Client: Which surface does this nanobody cover on the glutaredoxin domain of mouse glutaredoxin domain-containing cysteine-rich protein 1?

The target sequence is LQQPSADLEFDRVVIYTTCLRVVRTTFERCELVRKIFQNHRVKFEEKNIALNGDYGKELDERCRRVSEAPSLPVVFIDGHYLGGAEKILSMNESGELQDLLTKIERVQ

The starting nanobody is EVQLVESGGGLVQPGRSLTLSCAASGFTFSKYVMGWYRQAPGKQRELVAAIQSGSTNYADSVKGRFTISRDNAKNSIYLQMNSLRPEDTALYYCAAMDKNVIEAYWGQGTQVTVSS

In silico complex, binder last:
């Protein structure tokens, strides 16, 4: 199975989301995670599955490789699976997220 | 067995209209997010419109021109496409999506070609 190379996501935050407001709970969880990364003022890439169906296939493969069922949102940092909304919130509250983001390019 | 059968595609001139239909069976229709996607040759599949319980969501490129609707009694959704443009040319797919919008069932597609 071919996955985007870790070199292509080196020092990047990638977040898989949906913009489909019709799925309110999932949409709100995506908004929460986006806000957390915005508050850390790091650059991040958002892959909106509702706008590009290939991102759904891509995410399914990436999650399968780490034996995780995809449940939006899903965050990858430096090409590695990190987790979803609960994981991100927990890491943010503990300070672990700040530490992980030290190498990530900042938004001015 | 889940089945989604699209119809209504065809060849039309720019500025004209088409209505696409999708008949669904094999699942509890009212519980799913329903939508239309499209894929042009050499391009990625993209969302056109989605509907759940009266709420709708449209791709920016089709807002004001396309309208999705749903008839739960007929287990069907429709896409009214007005003011068609050549860039709307694509294979249009009906999709049924669970609430997480990752798992989806897809129809075989109906071709829409907009050309002079």
């Amino acid at each position: 199975l071919q996955q985007p190379s870790a070199d292509l996501e080196f020092d990047r935050v990638v977040i898989y989301t949906t913009c489909l407001r019709v799925v309110r709970t999932t949409f709100e969880r995506c908004e929460l995670v986006r806000k957390i990364f915005q508050n850390h003022r790091v650059k991040f890439e958002e892959k909106n599955i509702a706008l590009n169906g290939d991102y759904g296939k891509e995410l399914d493969e990436r999650c399968r490789r780490v034996s995780e069922a995809p449940s939006l949102p899903v965050v990858f940092i430096d090409g590695h699976y990190l987790g979803g909304a609960e994981k991100i919130l927990s890491m943010n509250e503990s300070g672990e997220l700040q530490d992980l983001l030290t190498k990530i390019e900042r938004v001015q | 067995e889940v089945q989604l059968v699209e119809s209504g595609g065809g060849l039309v001139q720019p500025g004209r209209s088409l209505t696409l239909s999708c008949a669904a069976s094999g699942f509890t229709f009212s519980k799913y997010v329903m939508g239309w996607y499209r894929q042009a040759p050499g391009k990625q599949r993209e969302l056109v419109a989605a509907i759940q319980s009266g709420s709708t969501n449209y791709a920016d490129s089709v807002k004001g021109r396309f309208t999705i609707s749903r008839d739960n009694a007929k287990n069907s959704i429709y896409l009214q496409m007005n003011s068609l443009r050549p860039e709307d040319t694509a294979l249009y797919y009906c999709a049924a999506m669970d609430k997480n919008v990752i798992e989806a069932y897809w129809g075989q597609g109906t071709q829409v070609t907009v050309s002079s």

Consultant: The site combines the target's loop from T18 to V23, loop residues P70 and L72, and neighboring helical surface, including T26 and parts of I49 to D60. All structures and binding effects here come from computation rather than measurement. Numbering runs sequentially along each chain, without an antibody scheme.

Client: What comes of V to F at position 33 in the binder's CDR1, with S to I at position 55 in CDR2?

Consultant: The starting nanobody has no reliable placement on the target, so neither original residue has assignable contacts. The pair gives a slight predicted loss. The mutant cannot be placed either, leaving the cause unclear.

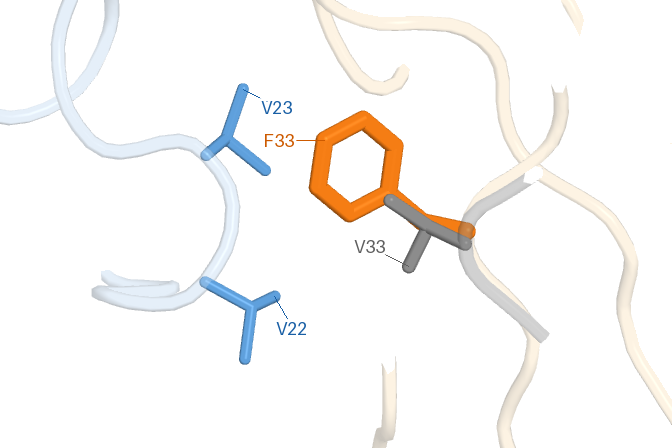
V to F at position 33 is shown with target V22 and V23, with the old side chain gray, the new one orange and target residues blue. Throughout, dashed lines are the polar contacts of just the one model drawn; the discussion ignores those that don't recur across predictions.

Client: And K to Q at position 99, in CDR3?

Consultant: K99 has no known partner, and predicted binding is essentially unchanged. Removing its positive charge leaves the placement unresolved, and the starting design remains the current lead.

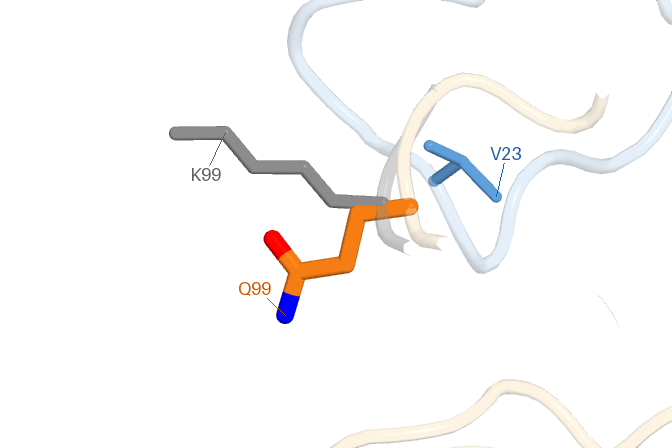
K to Q at position 99 is shown with target V23.

Client: What about N to V at position 57, in CDR2?

Consultant: The contacts of N57 are likewise unknown. This mutant is less likely to bind, by the model. It swaps a polar amide for a branched hydrocarbon, but no dependable structure shows why that hurts.

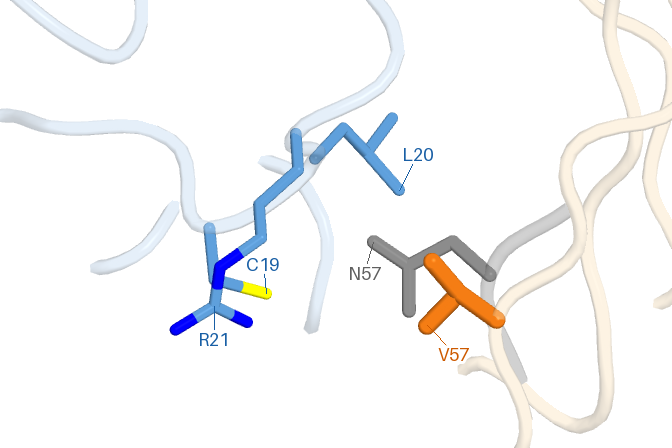
N to V at position 57 is shown with target C19, L20 and R21.

Client: And N to Q at position 57?

Consultant: Starting from the same unplaced N57, this is a large predicted gain and becomes the current lead. The nanobody now has a defined position, with Q57 hydrogen bonding to the backbone of target C19, R21 and V22 and resting against L20 and R21. Glutamine is one methylene longer than asparagine, which probably brings its amide within reach of that backbone.

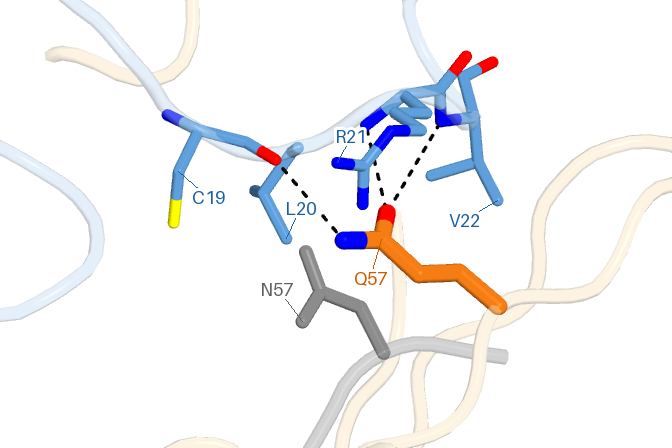
N to Q at position 57 is shown with target C19, L20, R21 and V22.

Client: How does V to I at position 33 fare?

Consultant: V33 only grazes target L20, V22 and V23. Predicted binding stays about level, so valine is kept. I33 sits against target L20 and V23, and binder I102 gains target I49 and L59. However, binder V101 loses target L20, and binder E103 nears the similarly charged target D60. These shifts may cancel.

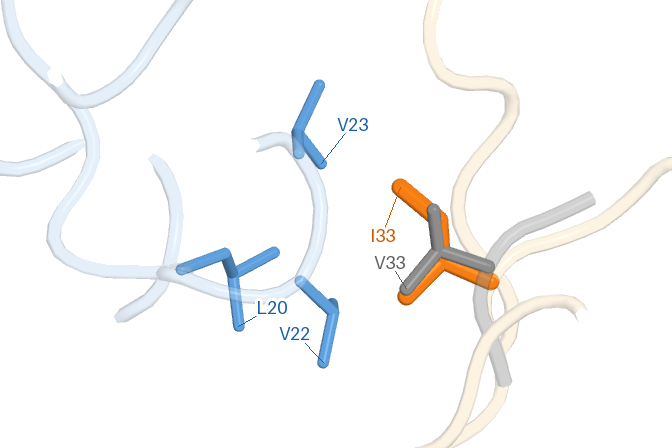
V to I at position 33 is shown with target L20, V22 and V23.

Client: What about S to V at position 55, with M to H at position 97 in CDR3?

Consultant: S55 brushes target V22, while M97 lies against target L20. The pair is predicted to strengthen binding greatly, and both enter the current lead. H97 keeps L20 and adds target A50, while V55 still only brushes V22. The binder's own A50 now meets target V22, though binder E103 approaches target D60. The histidine ring may fit better between loop and helix, but neither mutation can be credited alone.

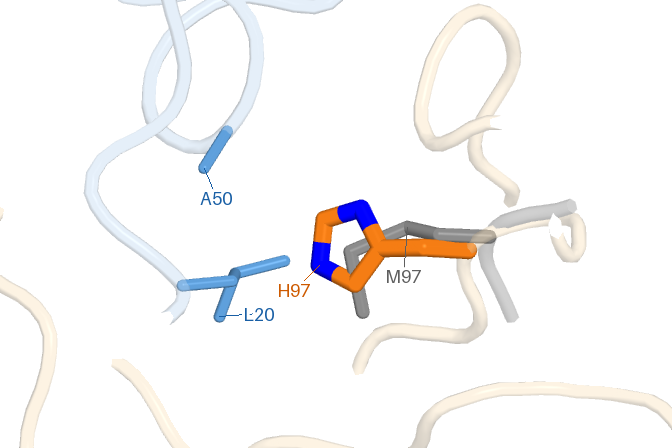
M to H at position 97 is shown with target L20 and A50.

Client: Suppose we combine Q to N at position 57 and H to M at position 97?

Consultant: Q57 holds the target loop's backbone, and H97 touches target L20 and A50. The mutant is far less likely to bind, by the model. Its placement becomes uncertain. Only V55 now distinguishes it from the start, so that valine appears insufficient to anchor the nanobody.

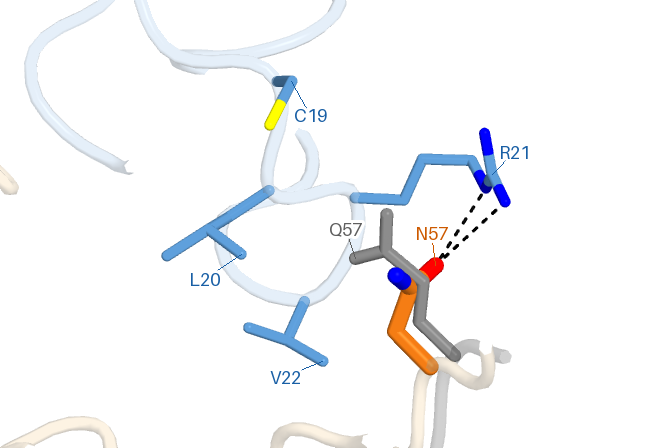
Q to N at position 57 is shown with target C19, L20, R21 and V22.

Client: What of H to F at position 97, with I to T at position 102?

Consultant: H97 contacts target L20 and A50, and I102, also in CDR3, nestles against target G56, P70 and L72. The predicted loss is large. F97 keeps histidine's partners, but T102 touches target I49 and P70, giving up G56 and L72. Binder Y37 also loses target L51. A smaller, polar threonine may suit this nonpolar patch poorly, although phenylalanine could share the blame.

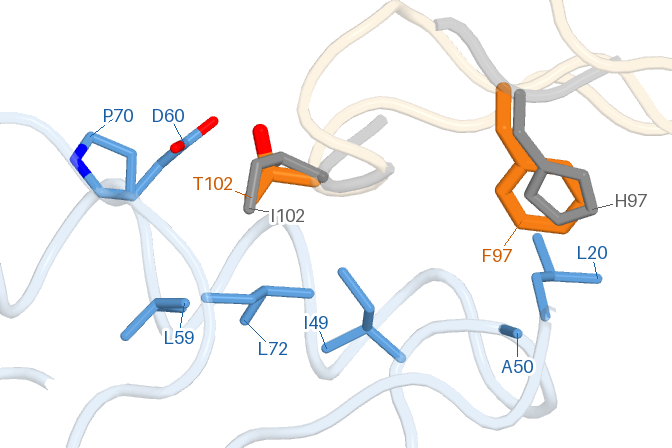
I to T at position 102 and H to F at position 97 are shown with target L20, I49, A50, L59, D60, P70 and L72.

Client: And Q to Y at position 52, with N to W at position 100?

Consultant: Q52 in CDR2 rests on target V22, and N100 in CDR3 skims target L72. Together these mutations are predicted to weaken binding. Y52 reaches target V22 and V23, while W100 still only skims L72. Binder Q57 loses its hydrogen bond to target V22, suggesting that the added bulk disturbs its hold on the loop.

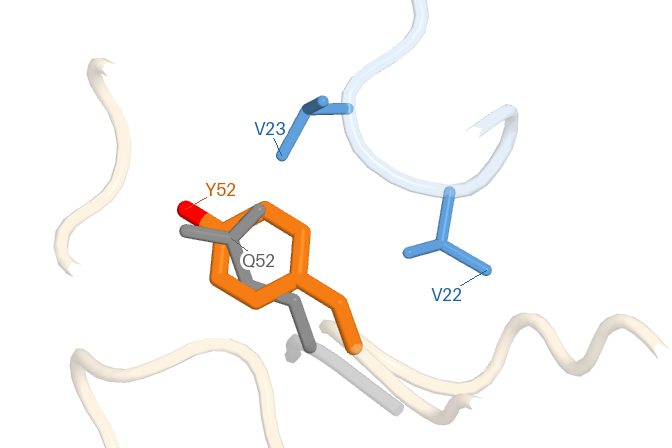
Q to Y at position 52 is shown with target V22 and V23.

Client: What does Q to I at position 57 do?

Consultant: Q57 bonds to the backbone of target C19, R21 and V22. Replacing it brings a large predicted loss, with no trustworthy placement. Isoleucine's side chain cannot form hydrogen bonds, which is the likely reason.

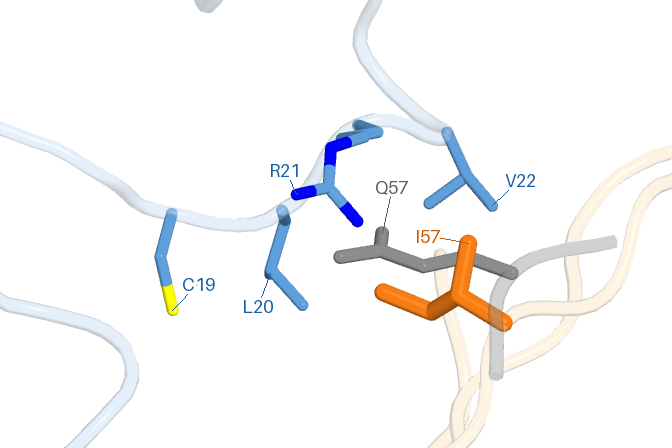
Q to I at position 57 is shown with target C19, L20, R21 and V22.

Client: How about Q to V at position 57, with N to I at position 100?

Consultant: Q57 makes those backbone bonds, whereas N100 hardly reaches target L72. By the model, this mutant is much less likely to bind. Its contacts cannot be assigned. Losing the amide is a plausible cause, though the effect of I100 is not isolated.

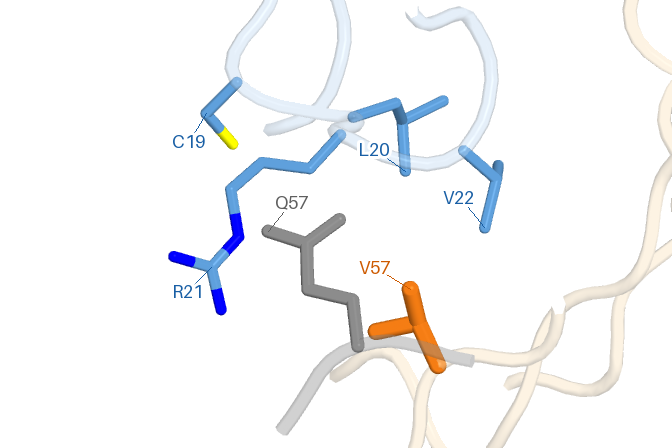
Q to V at position 57 is shown with target C19, L20, R21 and V22.

Client: And Q to D at position 57, with V to M at position 101?

Consultant: Q57 grips the loop backbone, and V101 in CDR3 lies against target T18, L20 and V23. The result is a predicted loss. D57 forms a salt bridge with target R21 but lacks the backbone bonds, while M101 keeps L20 and V23 without T18. The charge pairing may help preserve a defined placement without fully replacing glutamine.

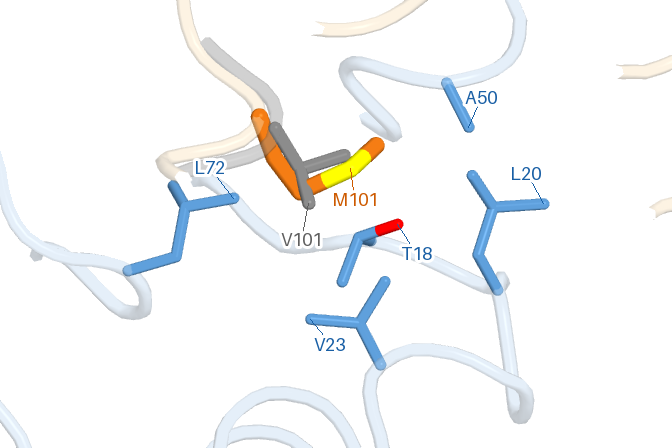
V to M at position 101 is shown with target T18, L20, V23, A50 and L72.

Client: What happens with T to L at position 56 and Y to D at position 58?

Consultant: In CDR2, T56 has only glancing contact with target V22, and Y58 with target R21. The model sees little difference, so the current lead stands. L56 and D58 remain just as peripheral, probably too distant to exploit the valine's nonpolar surface or the arginine's charge.

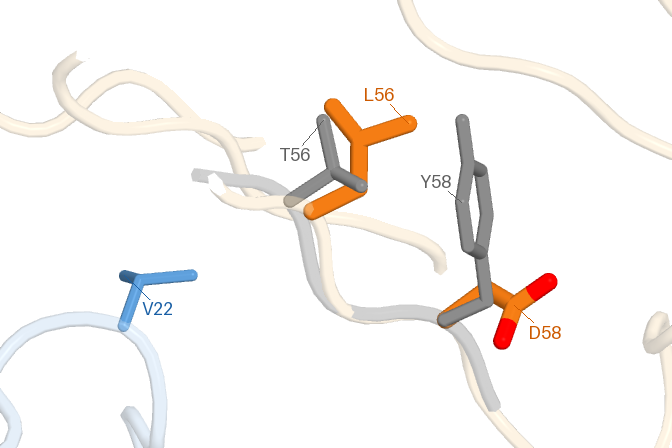
T to L at position 56 and Y to D at position 58 are shown with target V22.

Client: What about A to L at position 50, with V to Q at position 101?

Consultant: Binder A50, in CDR2, touches target V22, and V101 touches target T18, L20 and V23. This pair is predicted to weaken binding sharply, and the nanobody can no longer be placed reliably. Leucine may crowd the loop, or glutamine may bring a polar group into largely nonpolar surroundings.

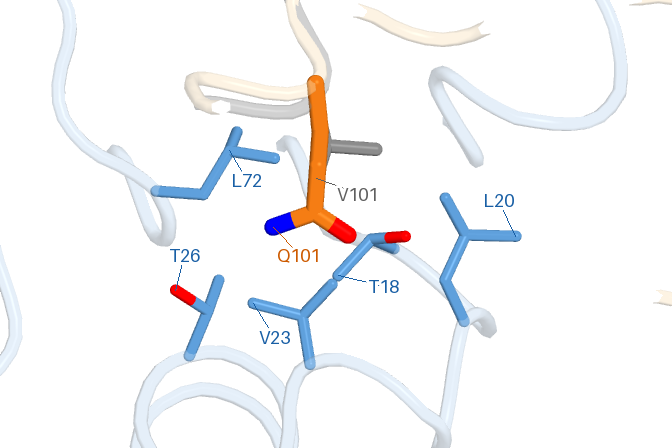
V to Q at position 101 is shown with target T18, L20, V23, T26 and L72.

Client: And A to F at position 50 alone?

Consultant: The binder's alanine sits against target V22. Its replacement gives a large predicted loss. F50 contacts target L20 instead, binder L47 loses L20, binder Y37 loses target L51, and binder Q57 loses its bond to target V22. The ring seems too large for this space and probably shifts its neighbors off the target.

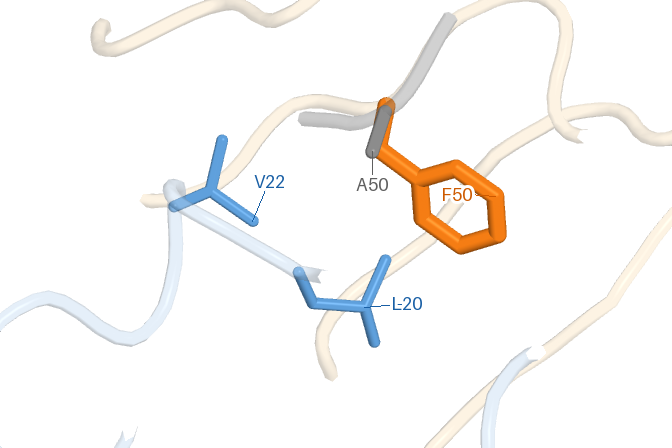
A to F at position 50 is shown with target L20 and V22.

Client: What comes of Q to D at position 52, with V to L at position 101?

Consultant: Q52 rests on target V22, and V101 on target T18, L20 and V23. There is a slight predicted gain, and both mutations join the current lead. D52 retains V22, while L101 keeps T18 and V23 and trades L20 for target T26. Leucine's longer reach may help, but the two contributions cannot be separated.

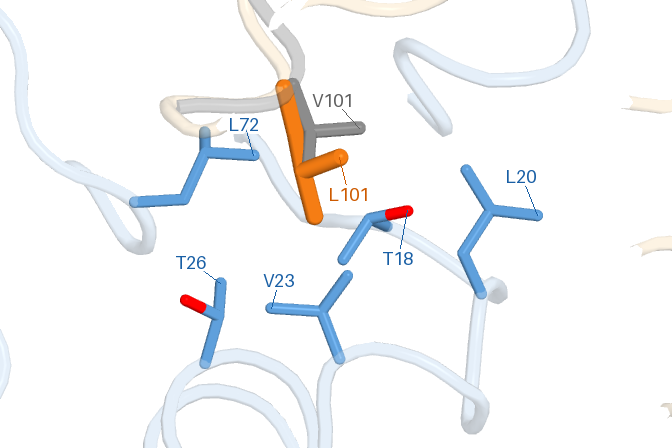
V to L at position 101 is shown with target T18, L20, V23, T26 and L72.

Client: Which design comes out best overall?

Consultant: The best by prediction is EVQLVESGGGLVQPGRSLTLSCAASGFTFSKYVMGWYRQAPGKQRELVAAIDSGVTQYADSVKGRFTISRDNAKNSIYLQMNSLRPEDTALYYCAAHDKNLIEAYWGQGTQVTVSS

It carries D52, V55, Q57, H97 and L101. By the model, it is far more likely to bind than the start, and its interface is predicted with confidence.

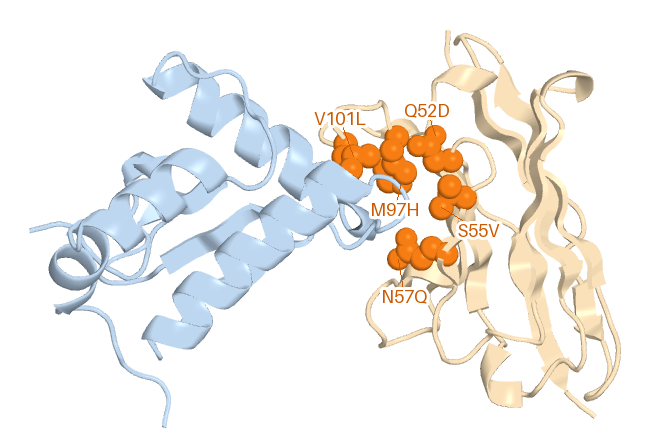
The whole final complex is shown with the target pale blue, the binder pale orange and side chains that differ from the start as orange spheres.

Client: So what does this target want from a binder?

Consultant: Above all, the predictions favor glutamine at binder position 57, with an amide that reaches the backbone of target C19, R21 and V22. Around it, they favor compact residues against target V22: binder A50, D52 and V55.

In CDR3, they favor H97 against target L20 and A50, and branched nonpolar side chains at 101 and 102. L101 meets target T18, V23 and T26, while I102 covers target G56, P70 and L72. These preferences, like those at 52 and 55, come from paired mutations and are less certain.

The framework contributes too. Binder Y37 hydrogen bonds to the backbone of target A50 and lies against target L51, while binder L47 covers target C19 and L20. Binder E103 remains near target D60, a possible repulsion that no mutant tests directly.

The predictions argue against shorter or nonpolar side chains at 57 and against bulk at 50. More tentatively, they disfavor polar residues at 101 and 102, and large aromatics together at 52 and 100.